The target was the chromosome partition protein of Streptococcus dysgalactiae, possibly a single domain of it.

Target sequence: MKESFKTNIEHSYDENYMEEVVRQTLALSNEKGNLMIEYDSLINKGHKLSVPVERNELAEYNLQDLKQIVKDLQSSRR

Starting antibody Fv, numbered sequentially along each chain: VH: EVQLQQSGAELVKPGASVKLSCTASGFTSTGQIMHWVKQRPEQGLEWIGRINLEEGTTKYDPKFQGKATITADTSSNSAYLQLSSLTSEDTAVYYCSRLEVKRKQDYWGQGTLVTVSA VL: DIQMTQSPSSLSASLGGKVTITCKASQDIKKFLAWYQHKPGKGPRLLIHYTSTLEPGIPSRFSGSGSGRDYSFSISNLEPEDIATYYCLQGYGGRTFGGGTKLEIK

Predicted complex (target, then binder):
Amino acid sequence: MKESFKTNIEHSYDENYMEEVVRQTLALSNEKGNLMIEYDSLINKGHKLSVPVERNELAEYNLQDLKQIVKDLQSSRR
Amino acid sequence: EVQLQQSGAELVKPGASVKLSCTASGFTSTGQIMHWVKQRPEQGLEWIGRINLEEGTTKYDPKFQGKATITADTSSNSAYLQLSSLTSEDTAVYYCSRLEVKRKQDYWGQGTLVTVSA
Amino acid sequence: DIQMTQSPSSLSASLGGKVTITCKASQDIKKFLAWYQHKPGKGPRLLIHYTSTLEPGIPSRFSGSGSGRDYSFSISNLEPEDIATYYCLQGYGGRTFGGGTKLEIK
Repeated sequence: MKESFKTNIEHSYDENYMEEVVRQTLALSNEKGNLMIEYDSLINKGHKLSVPVERNELAEYNLQDLKQIVKDLQSSRR
Repeated sequence: EVQLQQSGAELVKPGASVKLSCTASGFTSTGQIMHWVKQRPEQGLEWIGRINLEEGTTKYDPKFQGKATITADTSSNSAYLQLSSLTSEDTAVYYCSRLEVKRKQDYWGQGTLVTVSA
Repeated sequence: DIQMTQSPSSLSASLGGKVTITCKASQDIKKFLAWYQHKPGKGPRLLIHYTSTLEPGIPSRFSGSGSGRDYSFSISNLEPEDIATYYCLQGYGGRTFGGGTKLEIK
């Protein structure tokens, strides 16, 4: 897959660039939101939480860590 | 090796301020929350607050608002705890702590003793 | 603010025995409760998170249970190394430690 984000930064300083930055920021925020919903769903289903993460801090983890936390939770069983 | 290294013991006078440091090494995750905890022998452990090392955003226990200021320097992988207007109630050991997500384990610094004495 | 009430504040027990420590939260904390061991001169050590999940390397004689506002922590087959102060910690809304339980062994 091509690294389009780096290329766009070098070649755009107009309204299209700002629109793309906003869109990508919102997409990242939505992805974290969906992961937090999945986390809560898996917890409610009784999956074992192997990573000692606290619920109050869940939103503070970056996307990569949050993906790992949810992946570990998905692979666990009650 | 994953570790949190804290700055050395402090002997300070009432009314002064002190700034403690906690430096992380060996952590592989980038989303990084650093906690500060106060430990007094007779009053136990108290959570002071936390900082997101990447974004610099903080949250404090209400009991420490106005007393404690948590900051970070991402270039040095360090967090800092500043305590202002020191009194004898601030005499304690102060710990930093942080979760390593990939290892599924929290880590604690060795603690920094702050002694407030006239 | 979520308050944690830990009981008892101190315990004395015999080697090989069993003790139970409790924590009660001021509101439902959805099982986001951890148990820490603290020995003088050392940093706190996480024993159990999410009510009942033992950390790697922690012996199975340590256990935790509970839900809602009410949580328990037990140590069976007490050993001399278990002399410590134990704390619960809620991690649901902010962080709040319980007042601690100092364990001594006769």

All structures and outcomes below were computed rather than measured, and remain likely but unverified predictions.

## Round 1: light Gly91

Here serine in place of light Gly91, in CDR-L3, sharply lowered predicted binding. The glycine backbone had hydrogen-bonded to target Arg55 and Asn56, whereas serine only rested against target Glu54. Heavy Arg50 also lost a hydrogen bond to target Asn56, suggesting a wider disturbance around that residue.

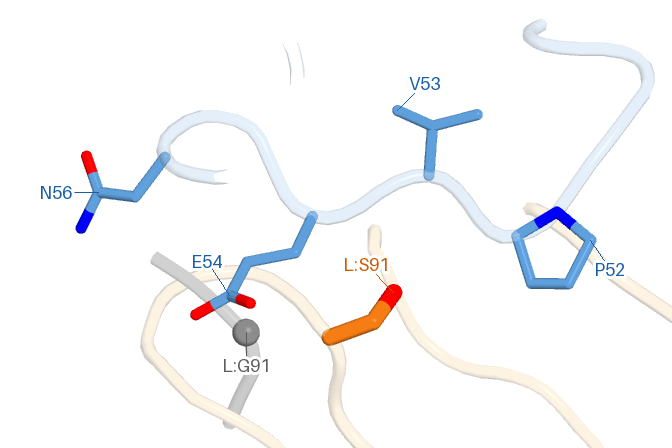
Serine (orange) in place of light Gly91 (gray), with target Pro52, Val53, Glu54 and Asn56 (blue). These views use one predicted model apiece and draw its polar contacts as dashes; the text counts only contacts that most of the models share.

## Round 2: heavy Ser29

The variant with methionine in place of heavy Ser29, in CDR-H1, lost much of its predicted affinity. Serine had only grazed target Asp65, and the variant could not be placed reliably. So marginal a contact did not explain the loss.

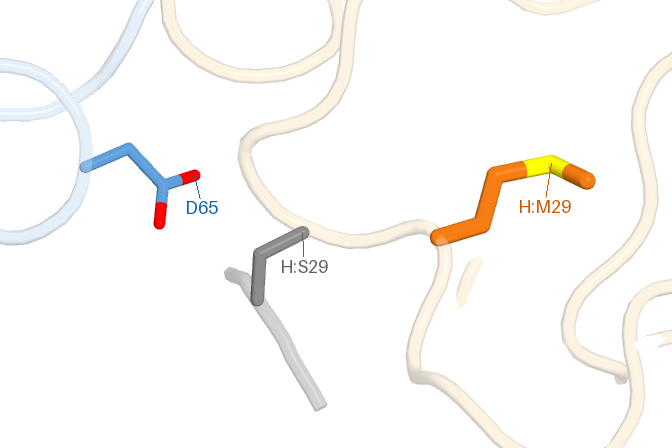
Methionine in place of heavy Ser29, overlaid on the parent's pose, with target Asp65.

## Round 3: light Thr53

Within CDR-L2, isoleucine in place of light Thr53 increased predicted affinity. Threonine had scarcely reached target Lys48 and Leu49, but isoleucine packed against both. Its larger, nonpolar side chain probably suited the leucine and the lysine's hydrocarbon stem. This variant became the parent.

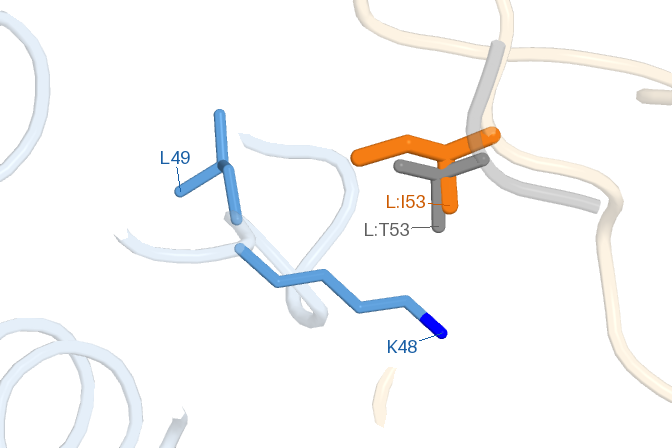
Isoleucine in place of light Thr53, with target Lys48 and Leu49.

## Round 4: light Gly91

Histidine in place of light Gly91 was judged roughly neutral for predicted binding, and the parent was retained. Glycine's backbone bonds disappeared again, but histidine packed against target Pro52 and Val53 and hydrogen-bonded to the Val53 backbone. Heavy Asn52 and Thr57 gained hydrogen bonds to target Glu60, while heavy His35 lost one to target Glu57. The gains plausibly offset the losses.

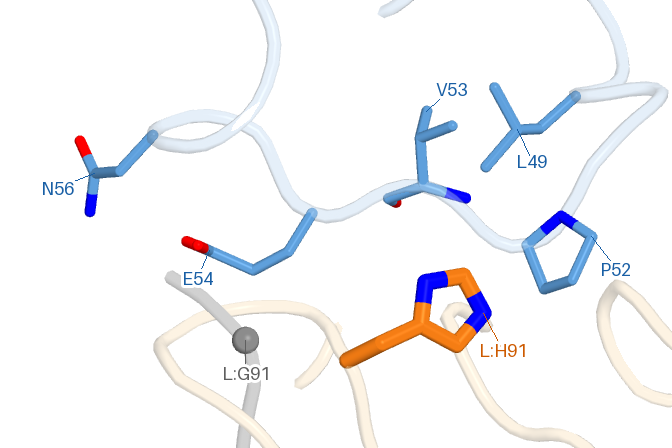
Histidine in place of light Gly91, with target Leu49, Pro52, Val53, Glu54 and Asn56.

## Round 5: heavy Ser29

With alanine in place of heavy Ser29, the binder's modelled hold was much weaker. In the current parent, serine hydrogen-bonded to target Asp65; the variant had no dependable pose. Since both a larger and a smaller nonpolar residue fared poorly, the hydroxyl may have mattered, for this contact or for loop shape.

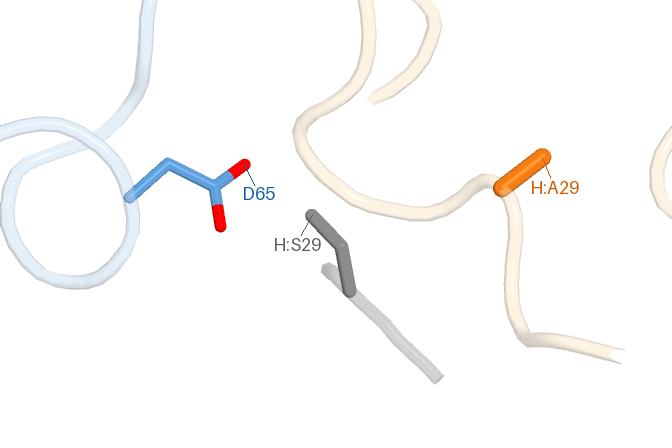
Alanine in place of heavy Ser29, overlaid on the parent's pose, with target Asp65.

## Round 6: light His49

Here glutamate in place of light His49, a framework residue, greatly reduced predicted binding. Histidine had hydrogen-bonded to the backbone of target Leu49 and lain against target Ser50, Val51 and Pro52. The variant's placement was uncertain, but a carboxylate was probably a poor substitute for a ring against this largely nonpolar loop.

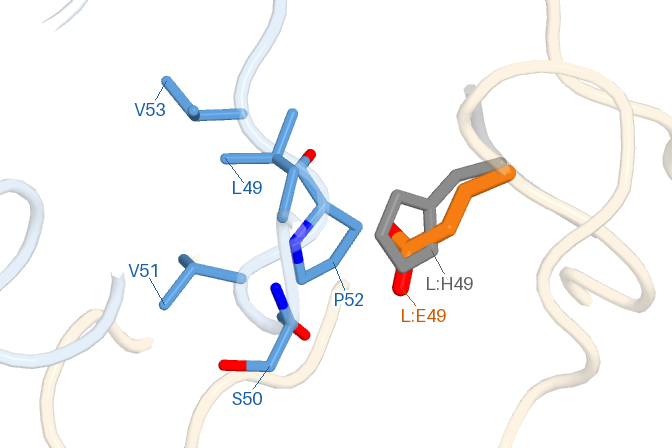
Glutamate in place of light His49, overlaid on the parent's pose, with target Leu49 through Val53.

## Round 7: light Gly94

The variant with tyrosine in place of light Gly94, in CDR-L3, roughly kept its predicted affinity and was not adopted. Both residues hydrogen-bonded to target Asn56 through their backbone, and the ring found no partner. An added bond from heavy Arg50 to the target Asn56 backbone brought no evident benefit.

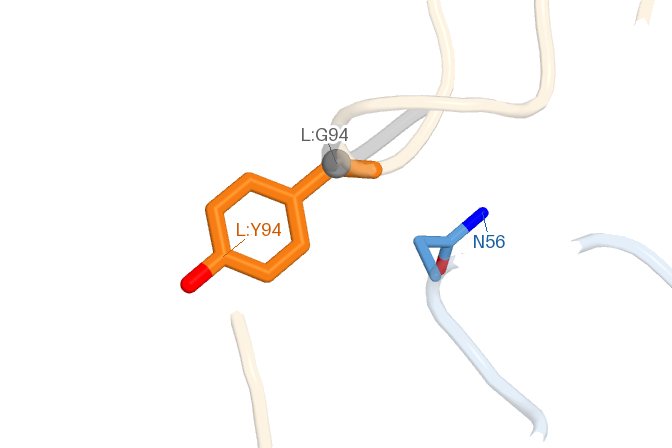
Tyrosine in place of light Gly94, with target Asn56.

## Round 8: heavy Asn52

Within CDR-H2, tyrosine in place of heavy Asn52 greatly decreased predicted affinity. Asparagine had hydrogen-bonded to the backbone of target Glu60. Tyrosine instead packed against target Glu60, Tyr61 and Asn62 and bonded to the Asn62 backbone. The broader contact left the loss unexplained, although a compact polar residue may simply have fitted better.

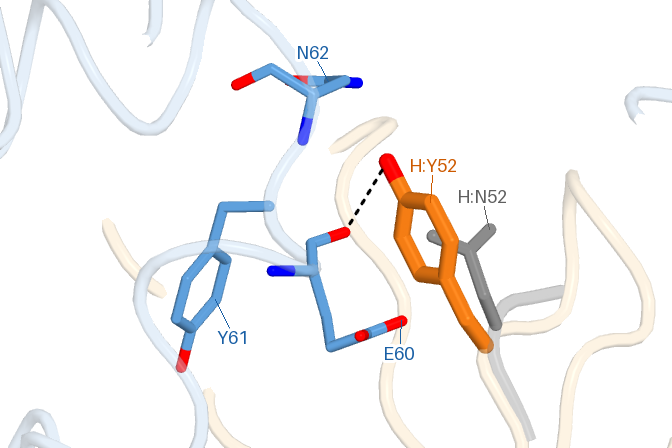
Tyrosine in place of heavy Asn52, with target Glu60, Tyr61 and Asn62.

## Round 9: light Gly91

For alanine in place of light Gly91, the computed verdict was a large loss. Like serine, alanine gave up the backbone bonds and only contacted target Glu54. Heavy Arg50 and light Tyr92 lost bonds to target Asn56, and heavy Lys104 lost one to target Ser50. Every side chain tried here apparently disrupted glycine's close approach, and only histidine compensated.

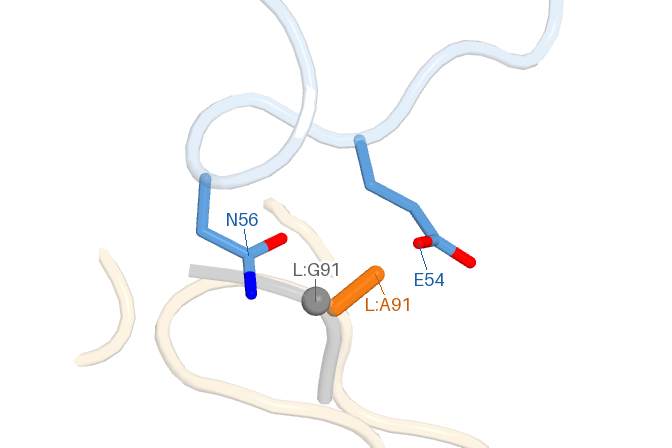
Alanine in place of light Gly91, with target Glu54 and Asn56.

## Round 10: light Tyr50

With arginine in place of light Tyr50, in CDR-L2, the predicted hold was stronger. Tyrosine had packed against target Ile43 and Leu49; arginine kept only Ile43. Heavy Lys104 gained a salt bridge to target Asp72, while heavy His35, light Tyr92 and light Arg95 lost contacts with target Glu57, Asn56 and Glu54, respectively. Arginine formed no salt bridge itself, so the benefit may have been indirect. This variant became the parent.

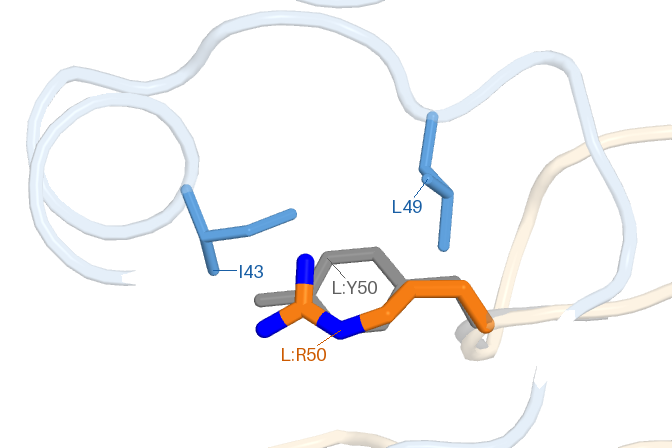
Arginine in place of light Tyr50, with the parent overlaid on the new pose, beside target Ile43 and Leu49.

## Round 11: heavy Ile33

Here leucine in place of heavy Ile33, in CDR-H1, held predicted binding about steady, and isoleucine stayed. Both isomers packed against target Glu57, Glu60 and Tyr61, suggesting that nonpolar bulk mattered more than branching.

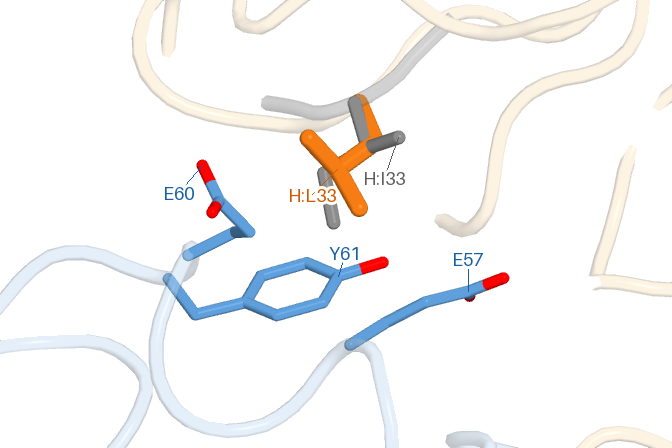
Leucine in place of heavy Ile33, with target Glu57, Glu60 and Tyr61.

## Round 12: light Gly93

The variant with alanine in place of light Gly93, in CDR-L3, retained about the same predicted affinity and was set aside. Either residue merely brushed target Asn56, so the methyl group seemingly had little to engage.

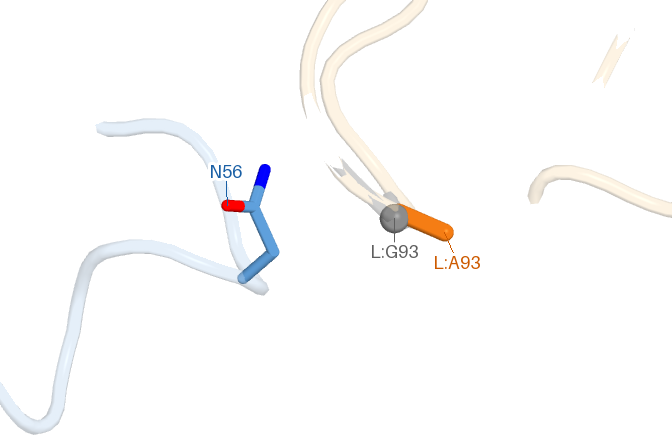
Alanine in place of light Gly93, with target Asn56.

## Round 13: light Arg95

Within CDR-L3, tyrosine in place of light Arg95 decreased predicted affinity substantially. Arginine had formed a salt bridge with target Glu57, and no trustworthy pose emerged for the variant. Removing a positive charge from this acidic patch was the likely cause.

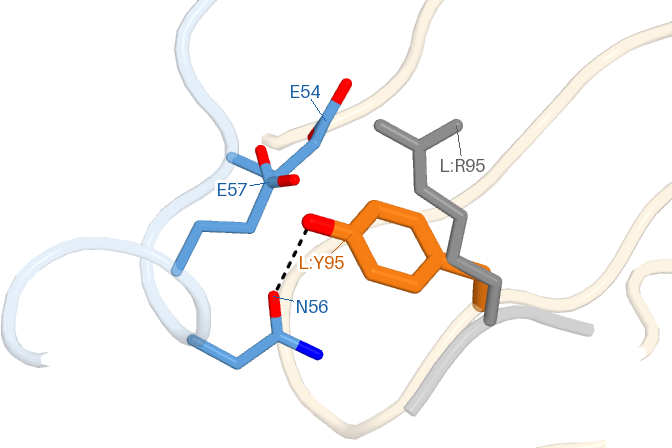
Tyrosine in place of light Arg95, with target Glu54, Asn56 and Glu57.

## Round 14: light Gly93

Asparagine in place of light Gly93 came out essentially neutral for predicted binding, and the parent stood. Like glycine and alanine, it hardly met target Asn56, consistent with a peripheral position. New packing between heavy Gln32 and target Asn62 made no apparent difference.

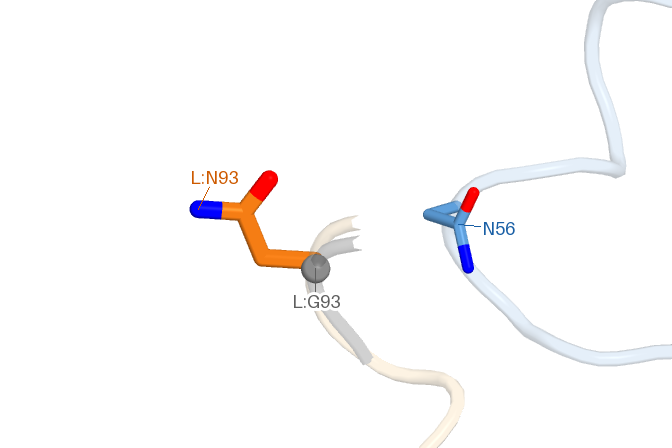
Asparagine in place of light Gly93, with target Asn56.

## Round 15: light Phe32

With tyrosine in place of light Phe32, in CDR-L1, the modelled hold was stronger. The ring still packed against target Tyr39, Glu54 and Arg55, and a hydrogen bond to Tyr39 appeared. The hydroxyl thus seemed to add a polar contact without sacrificing packing. This variant became the parent.

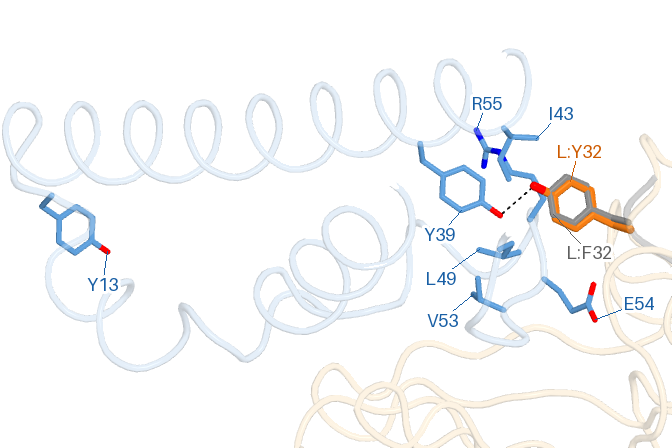
Tyrosine in place of light Phe32, with target residues including Tyr39, Glu54 and Arg55.

## Round 16: light His49

Here alanine in place of light His49 lowered predicted binding steeply. Histidine had covered target Leu49 through Pro52 and bonded to the Leu49 backbone; the variant could not be positioned with certainty. Together with the glutamate result, this pointed to a need for histidine's packing and hydrogen bonding, rather than merely the absence of negative charge.

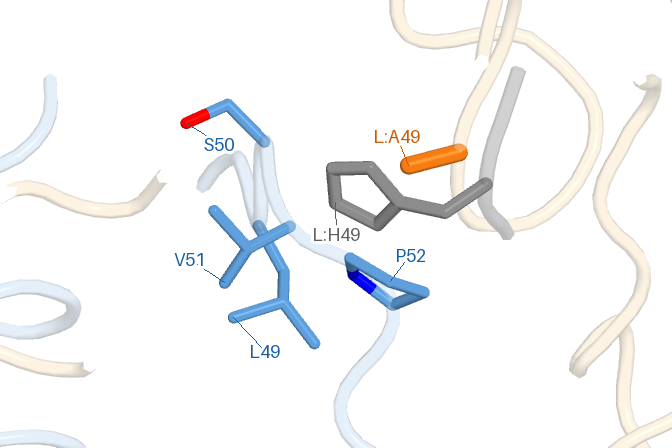
Alanine in place of light His49, overlaid on the parent's pose, with target Leu49 through Pro52.

## Final design

The best design carried three light-chain mutations: isoleucine in place of Thr53, arginine in place of Tyr50 and tyrosine in place of Phe32. It was predicted to bind far better than the starting antibody, with a confidently modelled interface.

Final sequence: VH: EVQLQQSGAELVKPGASVKLSCTASGFTSTGQIMHWVKQRPEQGLEWIGRINLEEGTTKYDPKFQGKATITADTSSNSAYLQLSSLTSEDTAVYYCSRLEVKRKQDYWGQGTLVTVSA VL: DIQMTQSPSSLSASLGGKVTITCKASQDIKKYLAWYQHKPGKGPRLLIHRTSILEPGIPSRFSGSGSGRDYSFSISNLEPEDIATYYCLQGYGGRTFGGGTKLEIK

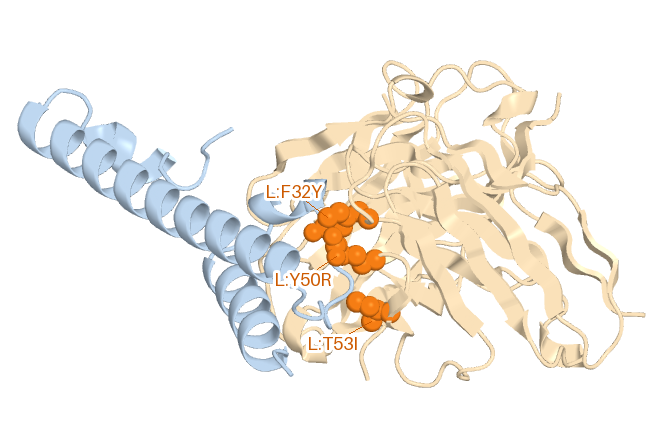
The final complex, with the target pale blue, the binder pale orange and the mutated side chains as orange spheres.

## What the predictions favored

Along target Lys48 through Val53, the predictions favored close packing, with isoleucine at light 53 and histidine at light 49. Nearby, they preferred tyrosine at light 32, hydrogen-bonded to target Tyr39, and arginine at light 50, against target Ile43. Target Arg55 and Asn56 were met by the backbone of light Gly91, and acidic target Glu57 by light Arg95, heavy Arg50 and heavy His35. Heavy Leu99, Val101 and Lys104 supplied further packing and the salt bridge to target Asp72, but were never varied.

The predictions also favored small polar residues at heavy 29 (serine) and heavy 52 (asparagine). Heavy 33 accepted either leucine or isoleucine, and light 93 and 94 tolerated the replacements tried without gain. The changes predicted to weaken binding, and so to be avoided, were serine or alanine at light 91, glutamate or alanine at light 49, tyrosine at light 95 or heavy 52, and methionine or alanine at heavy 29.